User: This site on a cell wall hydrolase from Cerasicoccus mixes hydrophobic helix surfaces with charged side chains. How can an 80-residue minibinder cover the former while satisfying the latter?

Target sequence: MHSLLRISGCALLVLLAVRTEAAKVELTHYERLVVASCLVLEAASEGTEGMQAVLNVINNRAGGDMTRVMGVVSRPKQFSALNSATASTNPDYGPIIERATQDPLFSEAYALVQRLEAGELDDITDGADHYHADKGAEKPYWSVSMEPTRKIGLHNFYRSGQMSTSLVARIE

Starting binder: YGFSFEGLSEEQWEEQYREIQEYGEREMKKLLRRVIRKYLKTGNDSLIQALKQFFSPEVFEDFIEIFEKLKKEFDKEEKQ

A model of the two together, with the target as the first chain:
Amino acid sequence: MHSLLRISGCALLVLLAVRTEAAKVELTHYERLVVASCLVLEAASEGTEGMQAVLNVINNRAGGDMTRVMGVVSRPKQFSALNSATASTNPDYGPIIERATQDPLFSEAYALVQRLEAGELDDITDGADHYHADKGAEKPYWSVSMEPTRKIGLHNFYRSGQMSTSLVARIE
Amino acid sequence: YGFSFEGLSEEQWEEQYREIQEYGEREMKKLLRRVIRKYLKTGNDSLIQALKQFFSPEVFEDFIEIFEKLKKEFDKEEKQ
């Protein structure tokens, strides 16, 4: 099934392949800048690994669907670094992008977003869709009902949809 | 964002995708105008240099067009 022979001989297989690729969309340039800015402002202090983990959470919340990524990132109060924009019904990410692009790790964050779009970003969080800063014994209320997966840098990561084993044992 | 692709027909999906592209283009132009105005006012091109590394050919064309327009406007105001 080569390109020239595919045109002449395998229209059904080409149609299925085209339909599969049409379901995968890319982020707009604006969206890439916003997502990369989110990574920098949330986790640049923890290097590329920390930024990758945040992006893994974003992607896991989006279900691997690029059309949902900006909705995840822009949801109010989900990423404290973006609160100045997401508090408005008409968000302006310009100032956030300006701040983030001055960080020397912005190009690494942008590259991580491109790798996600290409389907080449490893999930280092073991499927996490929540995280919080590790502030000693304090834990957010929601973490008690979720499966802890990893600690990466100064953040604890969790997978929703499973009850915490320690919570279940305690109730018994 | 208020965009969702769930439950859409192919026709609705394509329309939604086009609307997202148009929205992204408008917001990108807004960002370019903001960045160019800051450069024209301050003479500091560090932000433009940082951002242009990530421009697509289409965004670069928009940047040039907007830059020429804003430069002319800025030069007019400085002479006033």
């Amino acid at each position: 099934m080569h390109s020239l022979l595919r045109i002449s001989g395998c229209a059904l297989l080409v149609l299925l392949a085209v339909r599969t690729e049409a379901a995968k969309v890319e982020l707009t340039h604006y969206e890439r800048l916003v997502v990369a800015s989110c990574l920098v402002l949330e986790a640049a202090s923890e290097g590329t690994e920390g930024m990758q983990a945040v992006l893994n959470v974003i992607n896991n919340r989006a279900g691997g669907d690029m059309t949902r990524v900006m909705g995840v990132v822009s949801r109010p109060k989900q990423f404290s670094a973006l609160n100045s924009a997401t508090a408005s019904t008409n968000p302006d990410y310009g100032p956030i992008i300006e701040r983030a692009t001055q960080d020397p790790l912005f190009s690494e964050a942008y590259a991580l977003v491109q790798r996600l779009e290409a389907g080449e970003l490893d999930d280092i969080t073991d499927g996490a869709d929540h995280y919080h800063a590790d502030k000693g014994a304090e834990k957010p209320y929601w973490s008690v009902s979720m499966e802890p997966t990893r600690k990466i840098g100064l953040h604890n990561f969790y997978r929703s949809g499973q009850m915490s084993t320690s919570l279940v044992a305690r109730i018994e | 964002y208020g965009f969702s692709f769930e439950g859409l027909s192919e026709e609705q999906w394509e329309e939604q995708y086009r609307e997202i592209q148009e929205y992204g283009e408008r917001e990108m132009k807004k960002l370019l105008r903001r960045v160019i105005r800051k450069y024209l006012k301050t003479g500091n091109d560090s932000l433009i240099q940082a951002l242009k590394q990530f421009f697509s050919p289409e965004v670069f064309e928009d940047f040039i067009e907007i830059f020429e327009k804003l430069k002319k406007e800025f030069d007019k105001e400085e002479k006033q």

Model: It has to match shape and polarity together, since burying an unpartnered charge is costly. All structures and binding outcomes here are computed, and none is measured.

User: In the first round, binder F5 rests against target T67. Does F5H retain less affinity than the starting design?

Model: No, it is predicted to hold more, and becomes the current lead. The binder shifts and H5 hydrogen-bonds to target D65, which phenylalanine cannot do. That may outweigh the loss of binder E6's salt bridge to target R68.

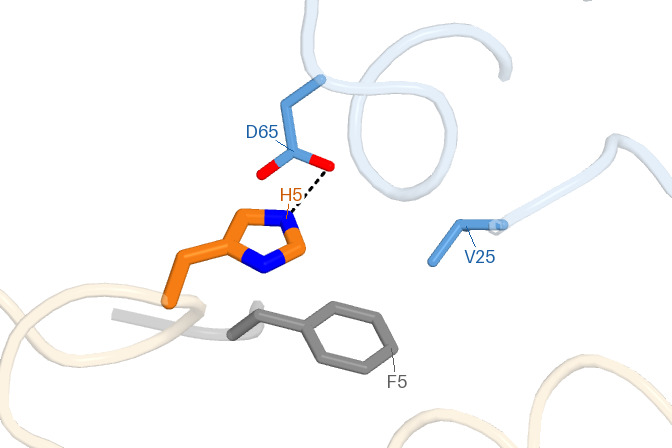
F5H near target V25 and D65, with the old side chain gray, the new one orange and target residues blue. The close-ups each come from a single predicted structure, whose polar contacts are dashed; a bond that most other predictions lack is treated as absent in the text.

User: Binder L47 lies against target E98. L47E: keep or toss?

Model: Toss; predicted binding worsens. E47 puts a negative charge beside that glutamate, and repulsion probably explains the shifted pose, which loses the H5 hydrogen bond.

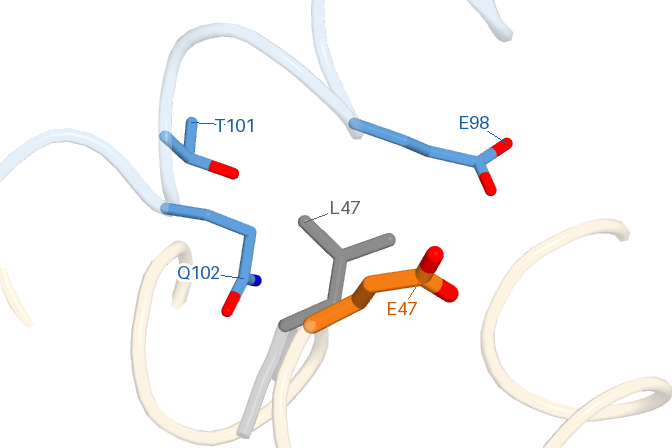
L47E beside target E98, T101 and Q102.

User: Binder Y17 touches target V25 and T67 and hydrogen-bonds to the E26 backbone, while Y1 and I64 have no steady contact. Would you expect Y1M/Y17H/I64Q to destabilise the complex?

Model: Yes, it is likely destabilised. M1 gains a backbone hydrogen bond to target S74, and Q64 finds no partner. The shorter H17 keeps the packing but loses the hydrogen bond, a plausible cost, though no replacement is isolated.

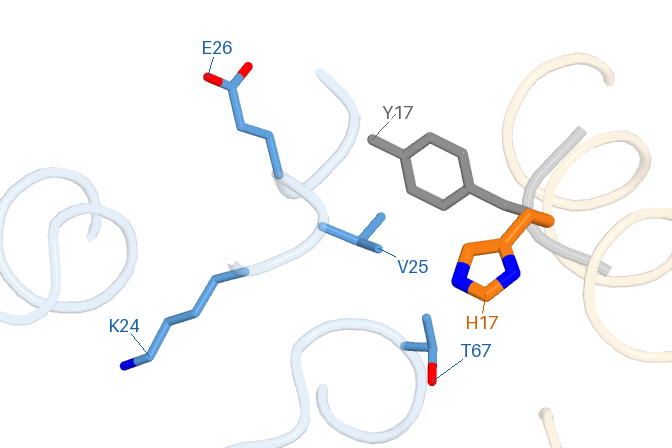
Y17H among target K24, V25, E26 and T67.

User: Binder A50 grazes target T101, L51 covers L33 and T101, and F54 meets F106, S107 and Y110. Does A50L/L51E/F54L improve affinity?

Model: No, predicted affinity drops sharply. Both new leucines find hydrophobic contacts, but E51 gives up its packing and hydrogen-bonds to target H29. A charge in this largely nonpolar patch is my main suspect.

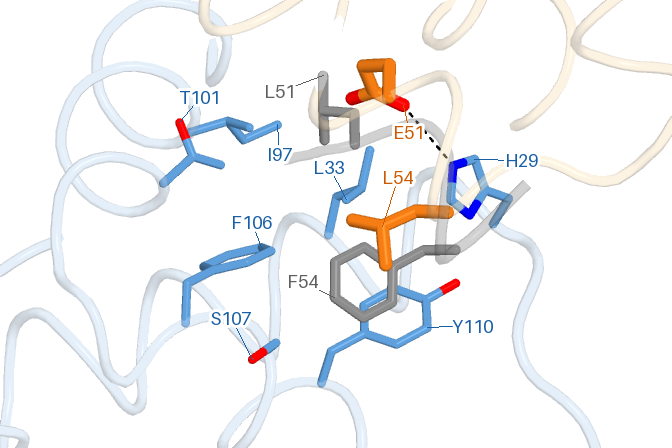
F54L and L51E with target H29, L33, I97, T101, F106, S107 and Y110.

User: Binder L47 still touches target E98, while F55 and F67 make no steady contact. Does L47S/F55M/F67Y damage the interface?

Model: No, it likely benefits binding, and this becomes the current lead. S47 hydrogen-bonds to E98, and binder R34, V35 and A50 gain packing. A small hydroxyl plausibly suits this acidic neighbour better than leucine or glutamate, though M55 and Y67 could contribute indirectly.

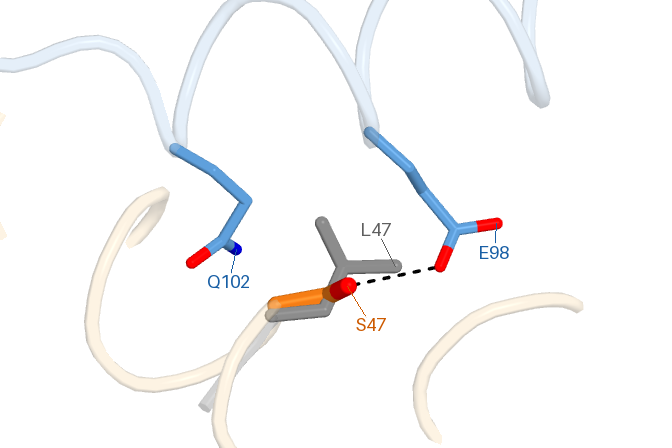
L47S beside target E98 and Q102.

User: Binder E6 now has no steady partner. Does E6D retain less affinity than the current lead?

Model: No, predicted affinity is about the same, so the lead stands. D6 forms a salt bridge with target R68, but an exposed ion pair may gain little over contact with water.

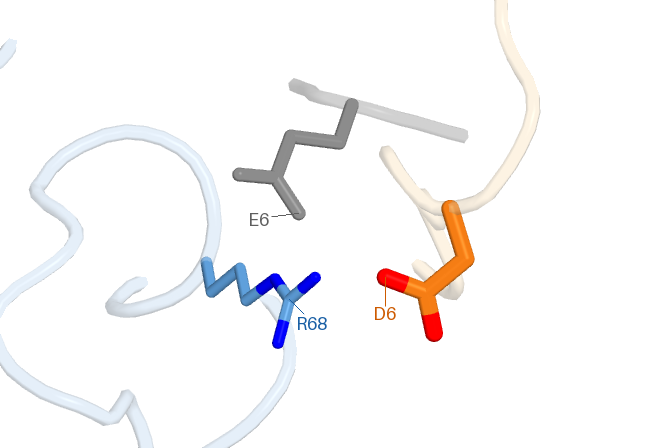
E6D near target R68.

User: Binder I20 leans on target T67, while S4 and E10 lack steady contacts. S4D/E10D/I20R: keep or toss?

Model: Either; predicted binding barely changes, and the lead stays. R20 pairs with target E31, touches T28 and hydrogen-bonds to the E26 backbone. D10 pairs with target K24, and D4 stays free. The shifted pose costs binder L51 and V59 some packing, perhaps cancelling the gains.

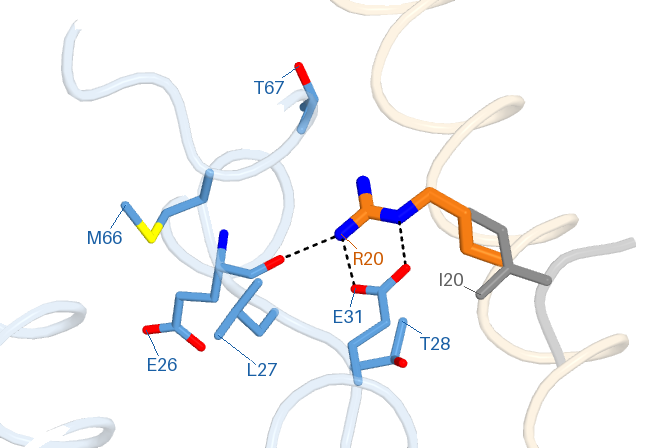
I20R among target E26, L27, T28, E31, M66 and T67.

User: Binder F3 sits in a loop without steady target contact. Would you expect F3I to destabilise the complex?

Model: No, stability likely stays about the same, and F3 remains. I3 finds no partner either, and contacts around target H29 merely rearrange.

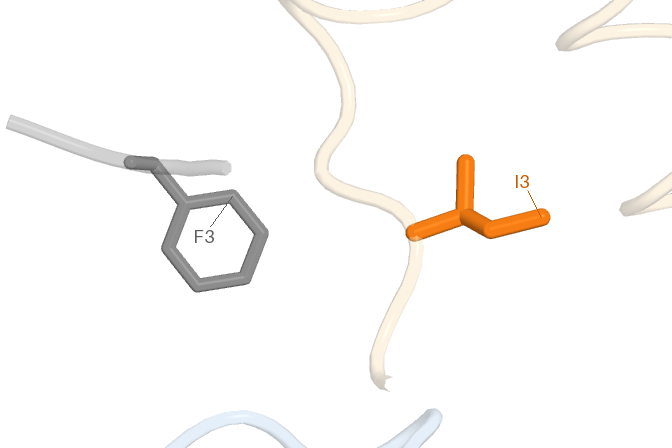
F3I, with no target residue close enough to draw.

User: Binder M28, in the first helix, lies against target Y30 and L33. Does M28Q improve affinity?

Model: No, predicted affinity drops. Q28 touches target H29 instead of those residues. Glutamine is close to methionine in size, so its polar amide is probably the mismatch with this aromatic and aliphatic surface.

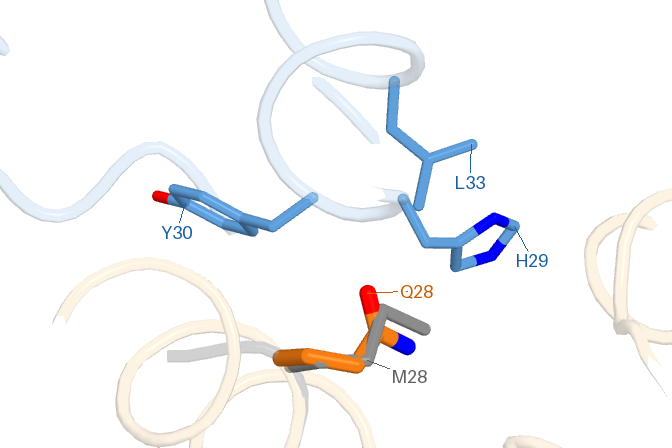
M28Q near target H29, Y30 and L33.

User: Binder L31 contacts target I97, while G2 and F3 have no steady partners. Does G2L/F3K/L31W damage the interface?

Model: Yes, binding likely suffers badly. L2 only brushes the target and K3 stays free. W31 reaches target L33 as well as I97, but the pose shifts and binder R34 loses its packing on G94, P95 and E98. The bulky indole may be prising that region apart.

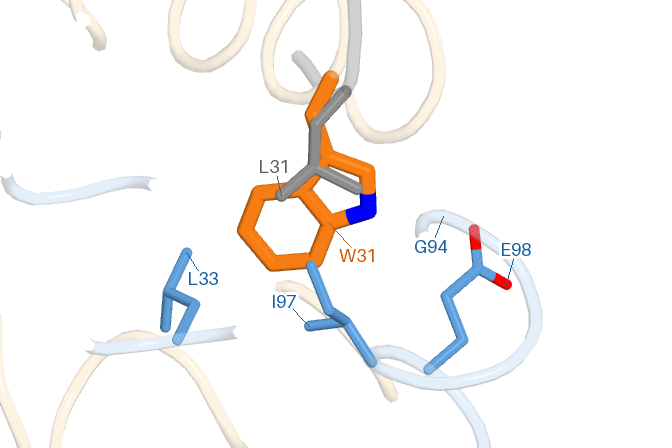
L31W with target L33, G94, I97 and E98.

User: Binder E27 touches target Y30, M28 covers Y30 and L33, and S47 hydrogen-bonds to E98. Does E27D/M28K/S47E retain less affinity?

Model: Yes, far less is predicted. No reliable pose emerges, so new contacts cannot be read. Still, a polar residue at 28 and glutamate at 47 each fared worse alone, and both problems may recur here.

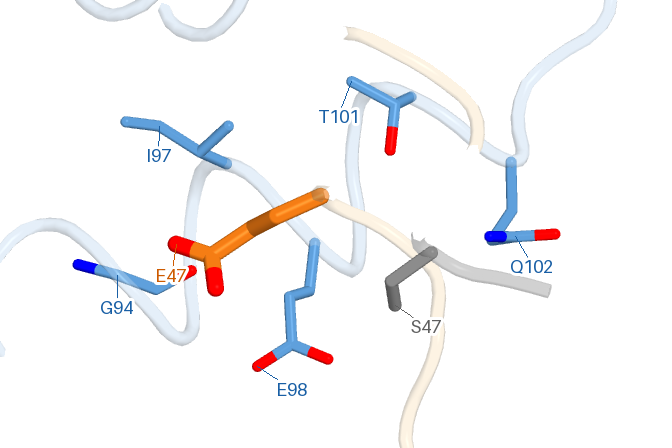
S47E laid onto the earlier pose, near target G94, I97, E98, T101 and Q102.

User: Binder R34 lies over target G94 and P95 and pairs with E98. F54 meets target F106, S107 and Y110, and E10 is unpartnered. E10D/R34Q/F54Q: keep or toss?

Model: Toss; predicted binding worsens greatly, and the model cannot place the binder with confidence. Removing a positive charge opposite E98 and a nonpolar group opposite the aromatics could each hurt, but their shares are unknown.

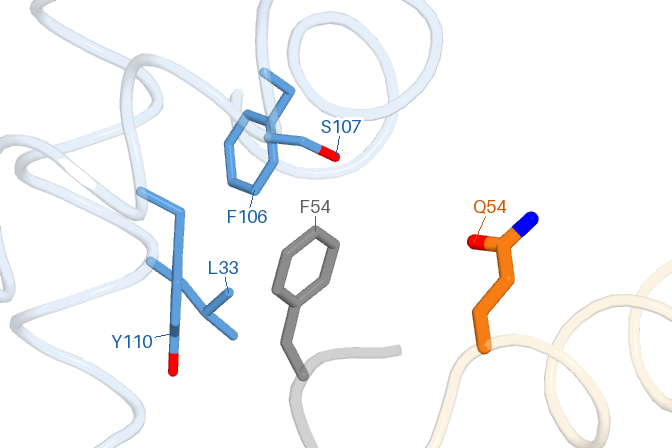
F54Q laid onto the earlier pose, near target L33, F106, S107 and Y110.

User: Back at binder F3, which has no steady contact, would you expect F3Y to destabilise the complex?

Model: No, stability is likely about unchanged, and the lead stands. Y3 makes a backbone hydrogen bond to target T67, and binder S4 bonds to R68. As with isoleucine, this side chain seems to matter little.

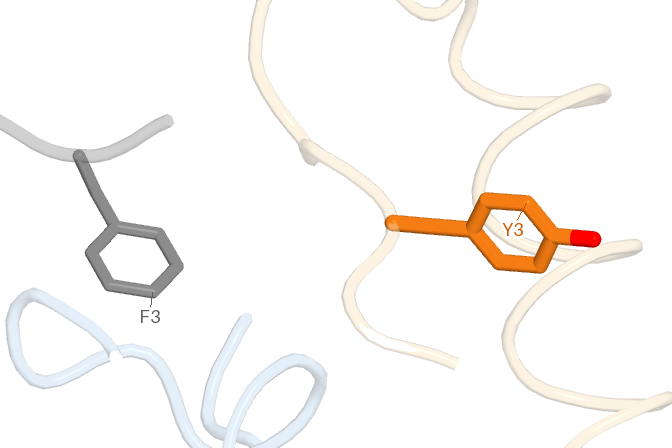
F3Y, with no target residue near enough to show.

User: Binder Q21 skims target T28, K38 forms a salt bridge with E98, and S46 just reaches Q102. Does Q21F/K38L/S46D improve affinity?

Model: No, predicted affinity falls steeply, with no dependable pose. Losing the lysine while adding an aspartate may make the binder too negative near E98, though F21 could also be responsible.

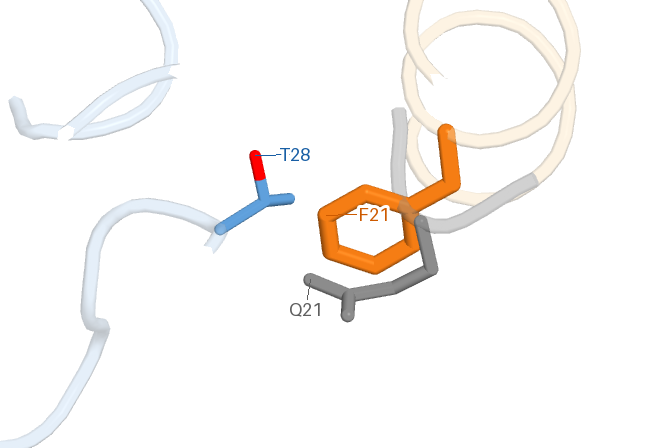
Q21F laid onto the earlier pose, near target T28.

User: Binder H5 now lacks a steady contact, I20 touches target T67, and F54 meets F106, S107 and Y110. Does H5F/I20R/F54V damage the interface?

Model: No, it likely benefits binding, and this becomes the current lead. F5 returns to T67, and R20 again engages target E26, T28 and E31. V54 keeps S107 and Y110, and its backbone hydrogen-bonds to target H29. Binder S47 lets go of E98, while S46 bonds to Q102. The smaller valine may let the binder settle differently, but R20 also appeared in a neutral round and F5 reverses an earlier gain, so the credit belongs to the combination.

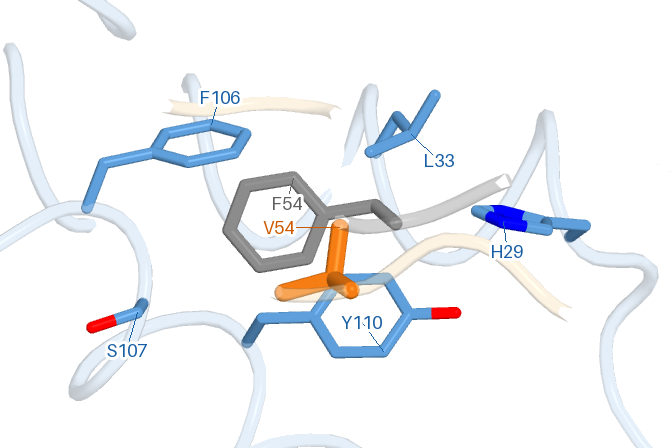
F54V with target H29, L33, F106, S107 and Y110.

User: Binder F3 now brushes target T67, E10 pairs with R19, and L51 covers L33, T101 and F106. Does F3Y/E10N/L51R retain less affinity?

Model: Yes, much less is predicted. Y3 still brushes T67, and N10 trades the salt bridge for a hydrogen bond to target K24. R51 leaves L33 and F106 for E98 and T101. Both charges tried at 51 abandon L33 and accompany large losses, suggesting a need for a hydrophobic residue, though neither comes alone.

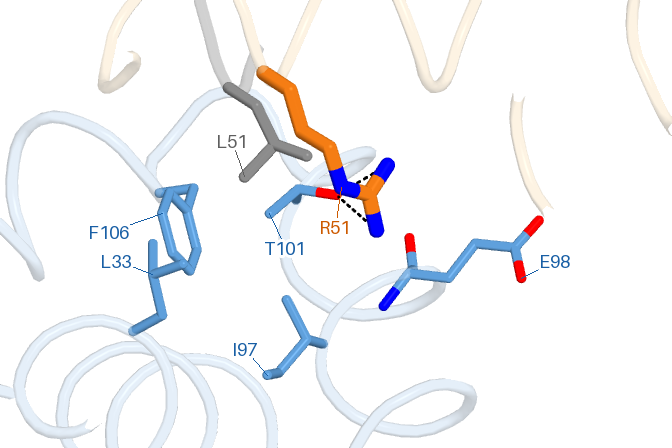
L51R among target L33, I97, E98, T101 and F106.

User: Binder Y1 hydrogen-bonds to target E31 and touches M70, R34 spans G94, P95 and E98, and A50 meets T101. Y1E/R34A/A50L: keep or toss?

Model: Toss; predicted binding worsens. E1 makes only a backbone hydrogen bond to target S74, and A34 scarcely reaches E98. L50 adds contact with target Q102, apparently too little to offset the lost aromatic packing and salt bridge.

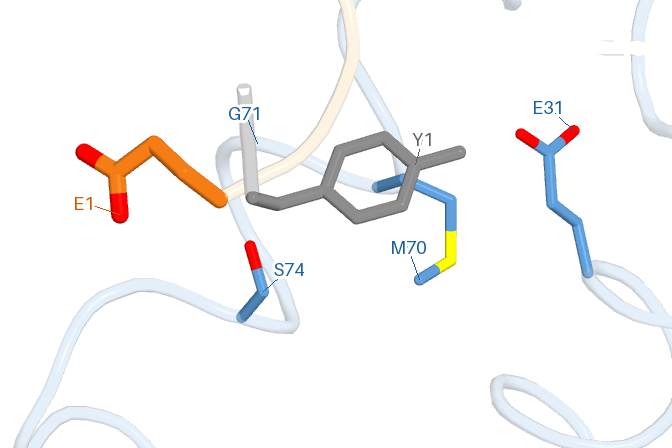
Y1E near target E31, M70, G71 and S74.

User: Which design is best overall?

Model: The lead from round 15, predicted to bind far better than the start, with a confidently modelled interface. Its net replacements are I20R/L47S/F54V/F55M/F67Y.

Final binder: YGFSFEGLSEEQWEEQYRERQEYGEREMKKLLRRVIRKYLKTGNDSSIQALKQVMSPEVFEDFIEIYEKLKKEFDKEEKQ

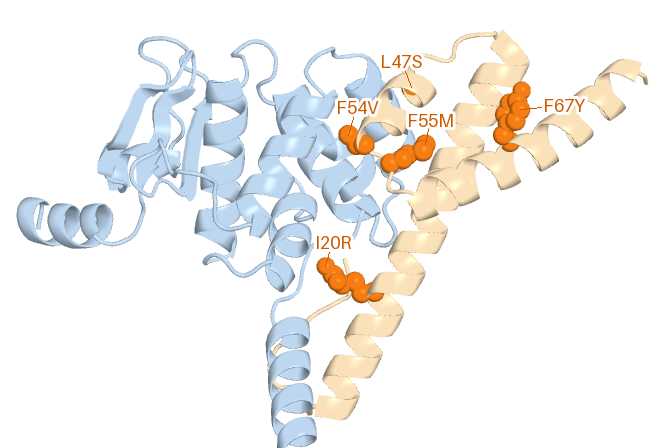
The final complex, with the target pale blue, the binder pale orange and side chains that differ from the start as orange spheres.

User: What does this target want from a binder?

Model: The predictions favor a hydrophobic centre, with binder M28, L31 and L51 covering target Y30, L33, I97 and F106, and a nonpolar residue at 54, where valine serves, against Y110. Around it they favor complementary polar groups: binder R34 and K38 opposite target E98, serines at 46 and 47 near Q102, and, in the final combination, R20 opposite E31. Binder Y1 and Y17 add aromatic contacts, while positions 3 and 6 tolerate the replacements tried.

The clearest things to avoid are glutamate at 47 and a polar residue at 28. Evidence from combined replacements also argues against a charge at 51, a bulky ring at 31, and removing the positive charges that face target E98.